Our target is a polyketide cyclase from Streptomycetaceae: MPTLSVIAAIDVPAARIWEAVGDFEDPSAWHPWPVDEHTGDERRLRTPDGTTVRERLVEHDAAGHSYRYRALDGLPLSGRLALESIAGGTMCLVVWSVRFESAPAEQLPLLRELEHAVLRPGLRSLREAFG

Our starting binder is a nanobody: EVQLVESGGGLVQAGGSLRLSCAASGSISRIFLMGWYRQAPGKQRVVVASIASDGSTDYSNSVKGRFTISRDNAKNTVYLQMNSLKPEDTAVYYCWLYTSVFKRYWGQGTQVTVSS

The predicted pose of the binder on its target:
Amino acid sequence: MPTLSVIAAIDVPAARIWEAVGDFEDPSAWHPWPVDEHTGDERRLRTPDGTTVRERLVEHDAAGHSYRYRALDGLPLSGRLALESIAGGTMCLVVWSVRFESAPAEQLPLLRELEHAVLRPGLRSLREAFG
Amino acid sequence: EVQLVESGGGLVQAGGSLRLSCAASGSISRIFLMGWYRQAPGKQRVVVASIASDGSTDYSNSVKGRFTISRDNAKNTVYLQMNSLKPEDTAVYYCWLYTSVFKRYWGQGTQVTVSS
């Protein structure tokens, strides 16, 4: 099962980035899709076509600066956001990954569109916010 | 709601050509991805070709070099030019599109029959 990952390097420590991204339920500071509502371990996002999608937190590792989540509606898409400290802790790699748990035959072009419409814009927003 | 209407199917002799069309109508703000599946009798639906919003294309190995997918974004229409048709291309062809990774729409299908 192929996994799509996008990576950005940001010139601040991972703990600083985690303050912005570590709250799974409200990614509104950086995620390109607006948040309609959220509760504890679920978030409801609105795609550009007006579709709403629920995502549920599966695993949250605050000490390791990572979390995993899964779409509850439509195709079984799952994701991971993870931060890695580099340059002696002065910089951070932000890694955002997605994959299908049970993939449709057209998964590769779907993943490529998701990269351009969601993952790259989201990491660009993070870089701009800290850069 | 989005509705897809296929046309262009039919009966053709091996070596011949057909052009399928699929027009999307309804409340369409954006199309994420468009494509074609086919389903031969007794078999699962399989991808034939897809075309992304930037025009990039993907084809199954069985149709590369013989089929060409294209789209007209102004008309929300996708086309499949099928050349050098073989009896194994006989199937119901379904167009599909995504308005997001979570929202896929199917057409009703159009029969393509290739006789030897």

The site includes a target helix bearing Leu110, Glu113 and Leu114, with Glu106 just before it. Nearby lie the Leu75 loop and a largely polar turn around Asp49. The nanobody meets the helix with CDR1 and CDR2, while CDR3 reaches from Glu106 to the turn. Numbering is sequential along each chain, with no antibody scheme. Nothing here is measured: structures and binding effects alike are computational predictions.

## Variant 1: positions 98 and 99

Due to p.Tyr98Leu and p.Thr99Pro in CDR3, the predicted interaction is severely undermined. Tyr98 normally hydrogen-bonds to target Glu106, and Thr99 to target Asp49. Both hydroxyls disappear, and proline also constrains the backbone. No reliable pose emerges, so we cannot apportion the damage, and the starting sequence remains our working design.

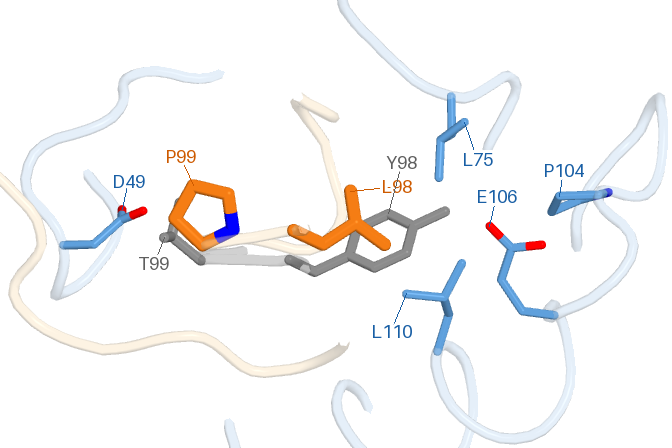
Swaps p.Tyr98Leu and p.Thr99Pro, with old side chains gray, new ones orange, and target residues, including Asp49 and Glu106, blue. In every panel, a dashed line is a polar contact in that particular model; the text follows the consensus of the predictions, so the two can differ.

## Variant 2: positions 30 and 102

Through p.Arg30Ser in CDR1 and p.Phe102Leu in CDR3, the binder's predicted affinity rises. Arg30 only grazes target Pro48, whereas Ser30 makes a backbone hydrogen bond to Asp49. Leu102 gives up the ring's contacts with target Trp33, Val53 and Ala71, settles against Leu77, Phe100 and Leu114, and bonds backbone to backbone with Leu75. Leucine may fit this hydrophobic patch better, though either swap could carry the gain. Binder Thr99 loses its hold on Asp49, but both swaps go forward.

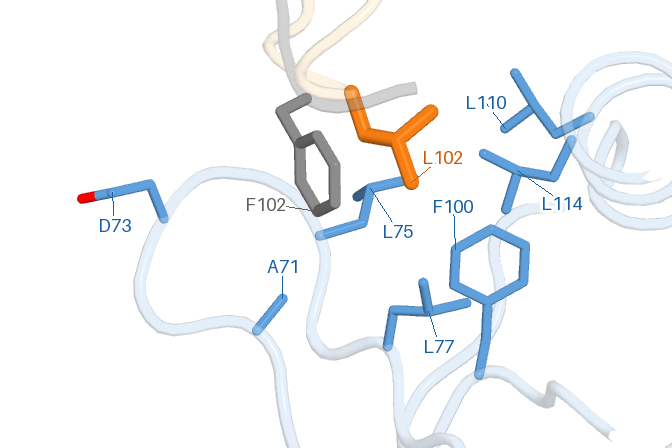
Swap p.Phe102Leu among target Leu75, Leu77, Phe100 and Leu114.

## Variant 3: positions 32 and 102

We assess p.Phe32Ser with p.Leu102Phe; this variant is predicted to bind far less strongly than the working design. In CDR1, Phe32 lies against target Glu113 and Ala117, a surface serine could hardly cover. The variant has no dependable pose. Since the starting design accommodates Phe102, suspicion falls on Ser32, although that swap is not isolated.

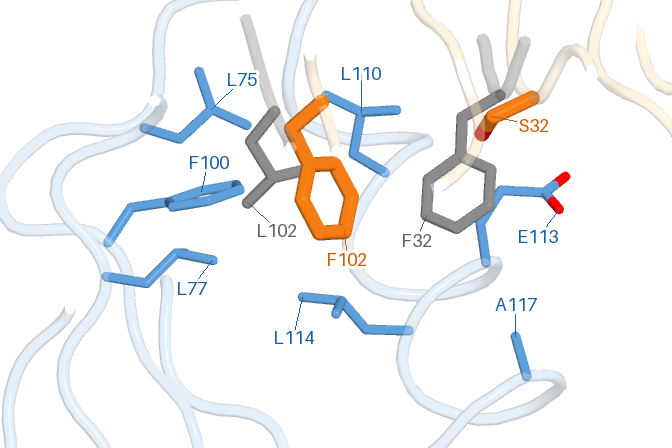
Swaps p.Phe32Ser and p.Leu102Phe with target Leu75, Glu113 and Ala117.

## Variant 4: positions 101 and 102

Due to p.Val101Phe and p.Leu102Gly, the modelled interaction is badly weakened. Val101 rests against target Thr51 and Val53, where a ring may be too bulky. Glycine, meanwhile, removes Leu102's hydrophobic side chain and may loosen CDR3. Without a trustworthy pose, both explanations remain conjecture.

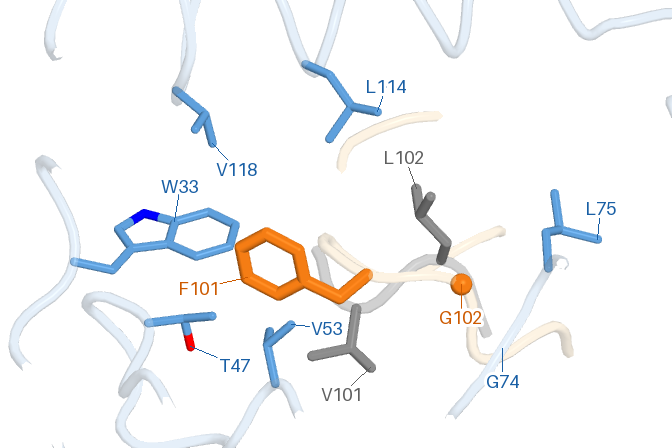
Swaps p.Val101Phe and p.Leu102Gly, laid onto the earlier design's pose, near target Val53, Leu75 and Leu114.

## Variant 5: position 100

We modify CDR3 through p.Ser100Thr, and predicted affinity falls. Serine and threonine both merely brush target Trp33, Thr47 and Asp49. Elsewhere, binder Ala52 gains contact with target Glu113, while framework Val47 leaves target Ala105. These contacts do not clearly explain the cost of the added methyl group.

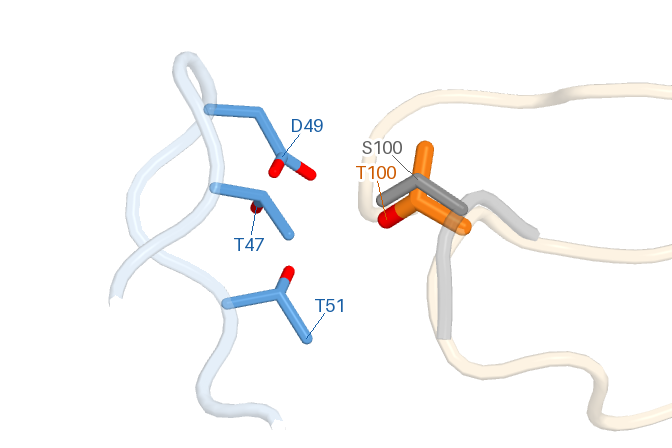
Swap p.Ser100Thr beside target Thr47, Asp49 and Thr51.

## Variant 6: positions 98 and 101

Next we assess p.Tyr98Thr with p.Val101Gln; computed binding is much weaker than the working design's. Tyr98 lays its ring against target Leu75 and Leu110 while bonding to Glu106, and threonine is probably too short for either job. Glutamine also lengthens the side chain facing target Thr51 and Val53. The new contacts cannot be assigned with confidence.

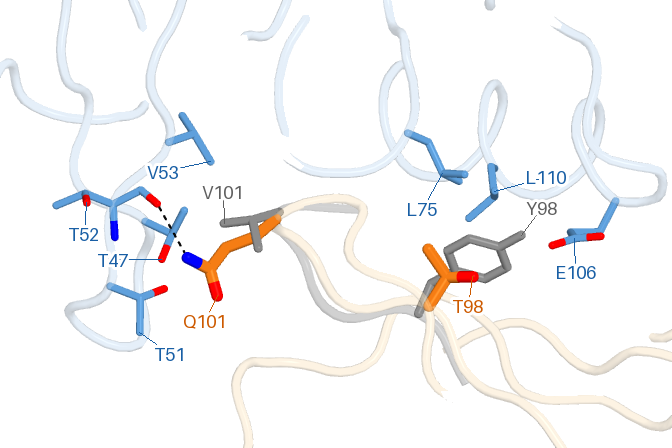
Swaps p.Tyr98Thr and p.Val101Gln with target Thr51, Val53 and Glu106.

## Variant 7: positions 98 and 101 again

Due to p.Tyr98Lys and p.Val101Tyr, the predicted interaction suffers heavily. Lysine could in principle pair with target Glu106, but no convincing complex forms. Losing the ring at binder position 98, crowding position 101, or both could be responsible.

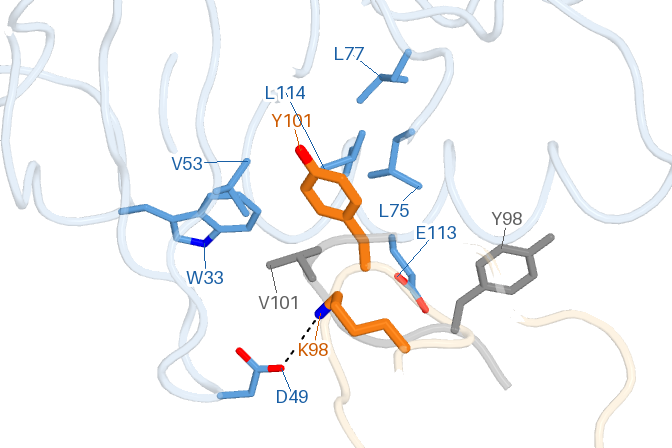
Swaps p.Tyr98Lys and p.Val101Tyr with target Asp49, Val53 and Leu75.

## Variant 8: positions 53 and 102

Through p.Ser53Asp and p.Leu102Ser, expected affinity falls steeply. Ser53 in CDR2 hydrogen-bonds to target Glu113, so aspartate there invites charge repulsion. Ser102 offers a small polar group to the target's hydrophobic patch. Either mismatch could matter, and the binder's placement is uncertain.

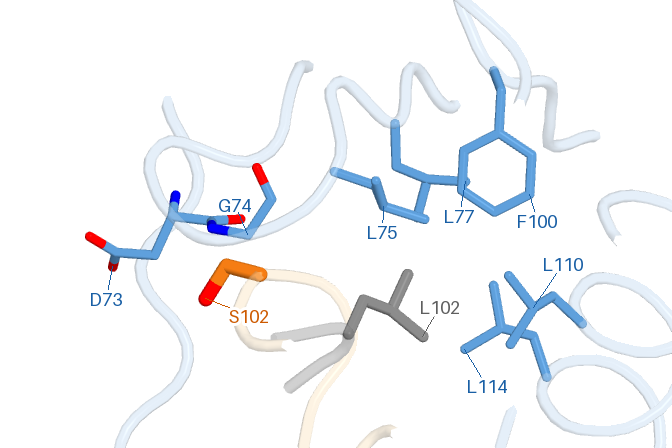
Swap p.Leu102Ser, laid onto the earlier design's pose, near target Leu75, Leu77 and Phe100.

## Variant 9: positions 54 and 102

We assess p.Asp54Glu with p.Leu102Ile; the variant is predicted to bind far less strongly. In CDR2, Asp54 only skims target His116. The longer glutamate leans on it but brings negative charge close to target Glu113. Ile102 lacks leucine's backbone bond to target Leu75 and sits instead against Thr51, Asp73 and Gly74. Repulsion and altered branching may both contribute, however conservative these swaps look.

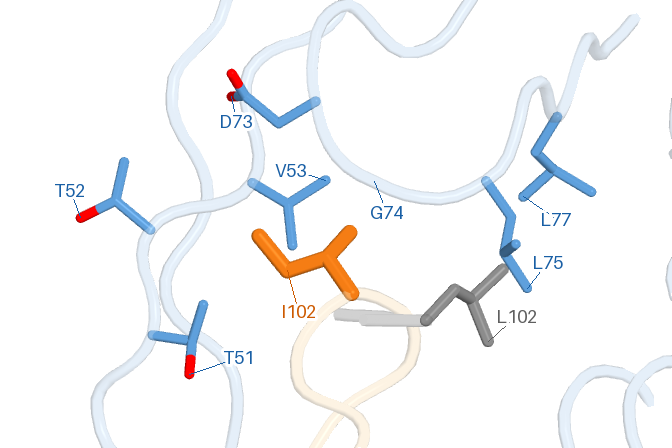
Swap p.Leu102Ile with target Thr51, Asp73, Gly74 and Leu75.

## Variant 10: positions 32 and 98

Due to p.Phe32Ser and p.Tyr98Phe, the computed interaction is deeply undermined, leaving no credible pose. Phe98 keeps the ring but lacks the hydroxyl that can bond to target Glu106. Because Phe32's ring also vanishes from against the target helix, we cannot tell what that hydroxyl alone is worth.

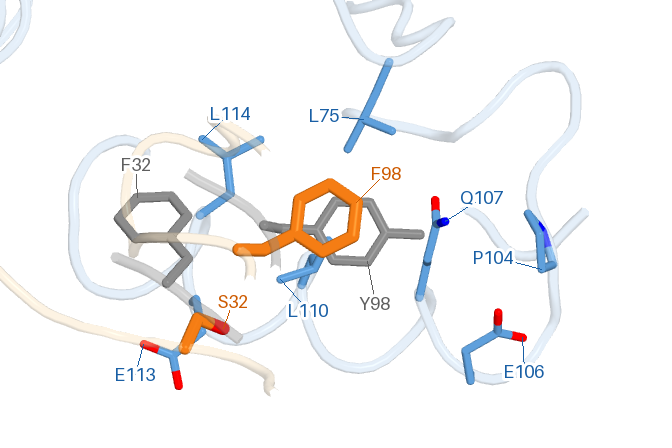
Swaps p.Phe32Ser and p.Tyr98Phe with target Glu106, Leu110 and Glu113.

## Variant 11: position 54

We modify CDR2 through p.Asp54Asn, and predicted affinity holds about steady. Both side chains make only glancing contact with target His116, suggesting that charge matters little here at this side-chain length. The working design keeps Asp54.

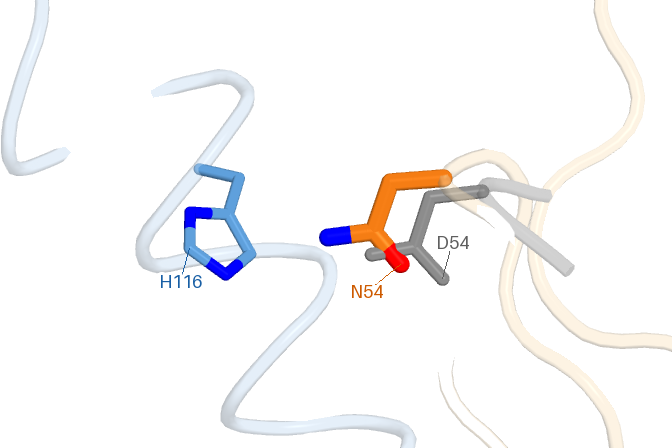
Swap p.Asp54Asn beside target His116.

## Variant 12: position 101

Now we assess p.Val101Ser; this variant is predicted to bind more strongly than the working design. Valine offers only nonpolar contact with target Thr51 and Val53. Serine nestles against Thr47 and hydrogen-bonds to Asp49 and Thr51, while its backbone also bonds to Asp49. Binder Thr99 regains its own bond to that aspartate. A small hydroxyl side chain seems to suit the polar turn, and we keep it.

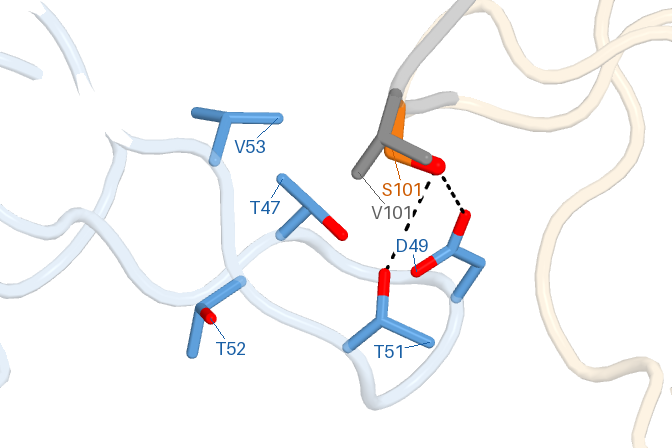
Swap p.Val101Ser with target Thr47, Asp49 and Thr51.

## Variant 13: position 33

Due to p.Leu33Asp in CDR1, the predicted interaction is severely weakened. Leu33 sits against target Glu106, Pro109 and Leu110. Aspartate would put a charge against hydrophobic side chains and between the target's acidic Glu106 and Glu113, which plausibly explains why no reliable pose remains.

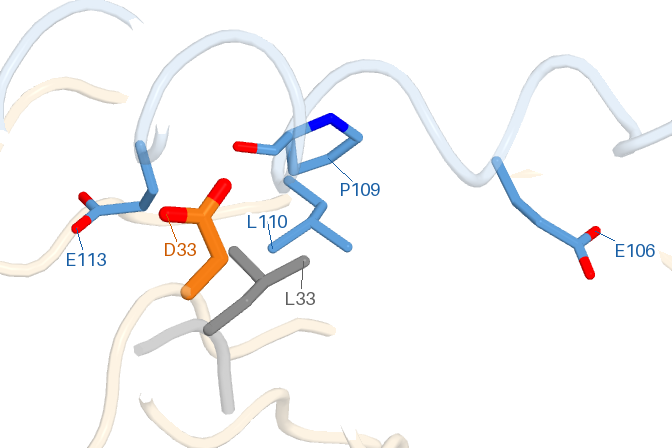
Swap p.Leu33Asp with target Glu106, Pro109, Leu110 and Glu113.

## Variant 14: positions 29 and 103

Through p.Ser29Arg in CDR1 and p.Lys103Arg in CDR3, modelled affinity rises. Arg29 stays against target Asp49 but loses serine's hydrogen bonds to the turn's backbone. Lys103 has no lasting partner, whereas Arg103 bonds to target Thr51 and the backbone of Thr52. Arginine's reach and extra donors may explain the gain, though positive charge near Asp49 could also help. Both swaps join the working design.

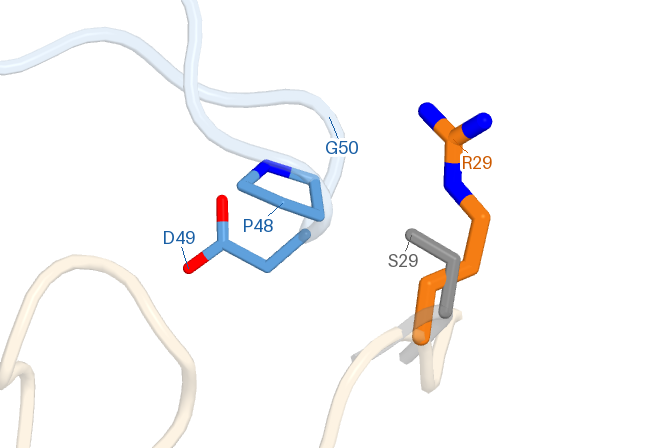
Swap p.Ser29Arg beside target Pro48, Asp49 and Gly50.

## Variant 15: position 101 again

We assess the reversal p.Ser101Val; it is expected to bind less strongly than the working design. Valine still touches target Thr47, but this position's bonds to Asp49 and Thr51 disappear, as do those from binder Arg103. Binder Ser100 gains a bond to Asp49, apparently without compensating. Ser101 may therefore help to position its neighbours too.

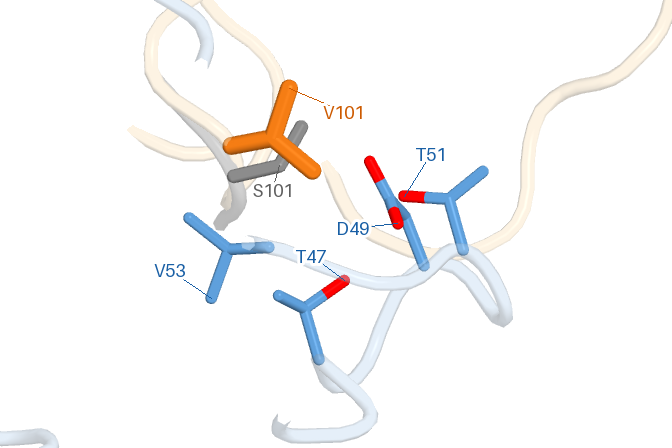
Swap p.Ser101Val with target Thr47, Asp49 and Thr51.

## Variant 16: positions 53 and 100

Due to p.Ser53Tyr and p.Ser100Thr, the predicted interaction is undermined. Tyr53 loses serine's hydrogen bonds to target Glu113 and scarcely meets it, while Thr100 preserves the contacts with target Thr47, Pro48 and Asp49. That points toward position 53, but Thr100 is unfavorable alone in variant 5 and may share the blame. Neither swap is kept.

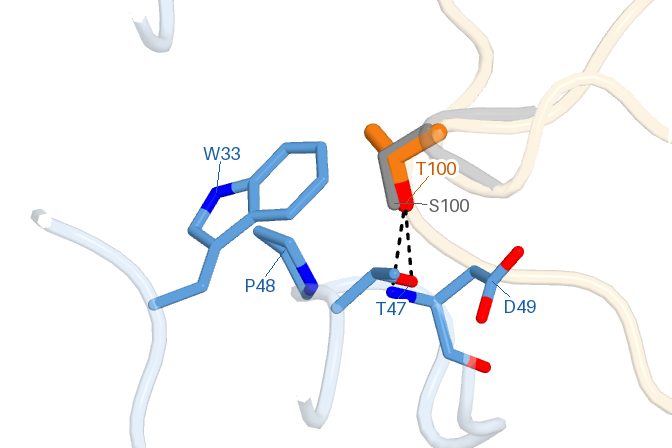
Swap p.Ser100Thr with target Trp33, Thr47, Pro48 and Asp49.

## What the target wants

The best design is variant 14, carrying p.Ser29Arg, p.Arg30Ser, p.Val101Ser, p.Phe102Leu and p.Lys103Arg. Its interface is modelled with confidence, and it is predicted to bind far better than the start.

Here is its sequence: EVQLVESGGGLVQAGGSLRLSCAASGSIRSIFLMGWYRQAPGKQRVVVASIASDGSTDYSNSVKGRFTISRDNAKNTVYLQMNSLKPEDTAVYYCWLYTSSLRRYWGQGTQVTVSS

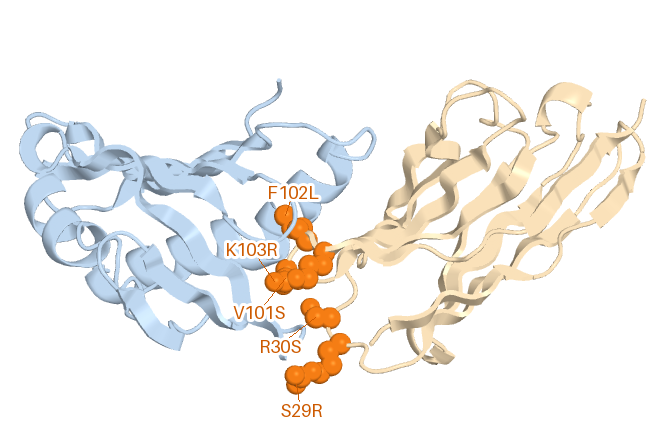
The whole final complex, with the target pale blue, the binder pale orange, and side chains that differ from the start as orange spheres.

Around the target's Asp49 turn, the predictions favor hydrogen-bond donors on the binder: Ser101 most clearly, alongside Thr99, Ser100 and Arg103. Against the hydrophobic patch and helix, they favor binder Leu102, Leu33, Phe32 and Tyr98. The evidence for Leu102 and Arg103, as for Arg29 and Ser30, comes only from paired swaps. The favored design also keeps partners for the target's charges: Tyr37, Tyr98 and Arg104 for Glu106, Ser53 for Glu113, and Asp58 for Arg112.

The predictions disfavor aspartate at binder position 33 and threonine at 100. Less directly, they caution against bringing acids near target Glu113, putting bulk at binder positions 53 or 101, removing the rings at 32 or 98, and shrinking or rebranching Leu102.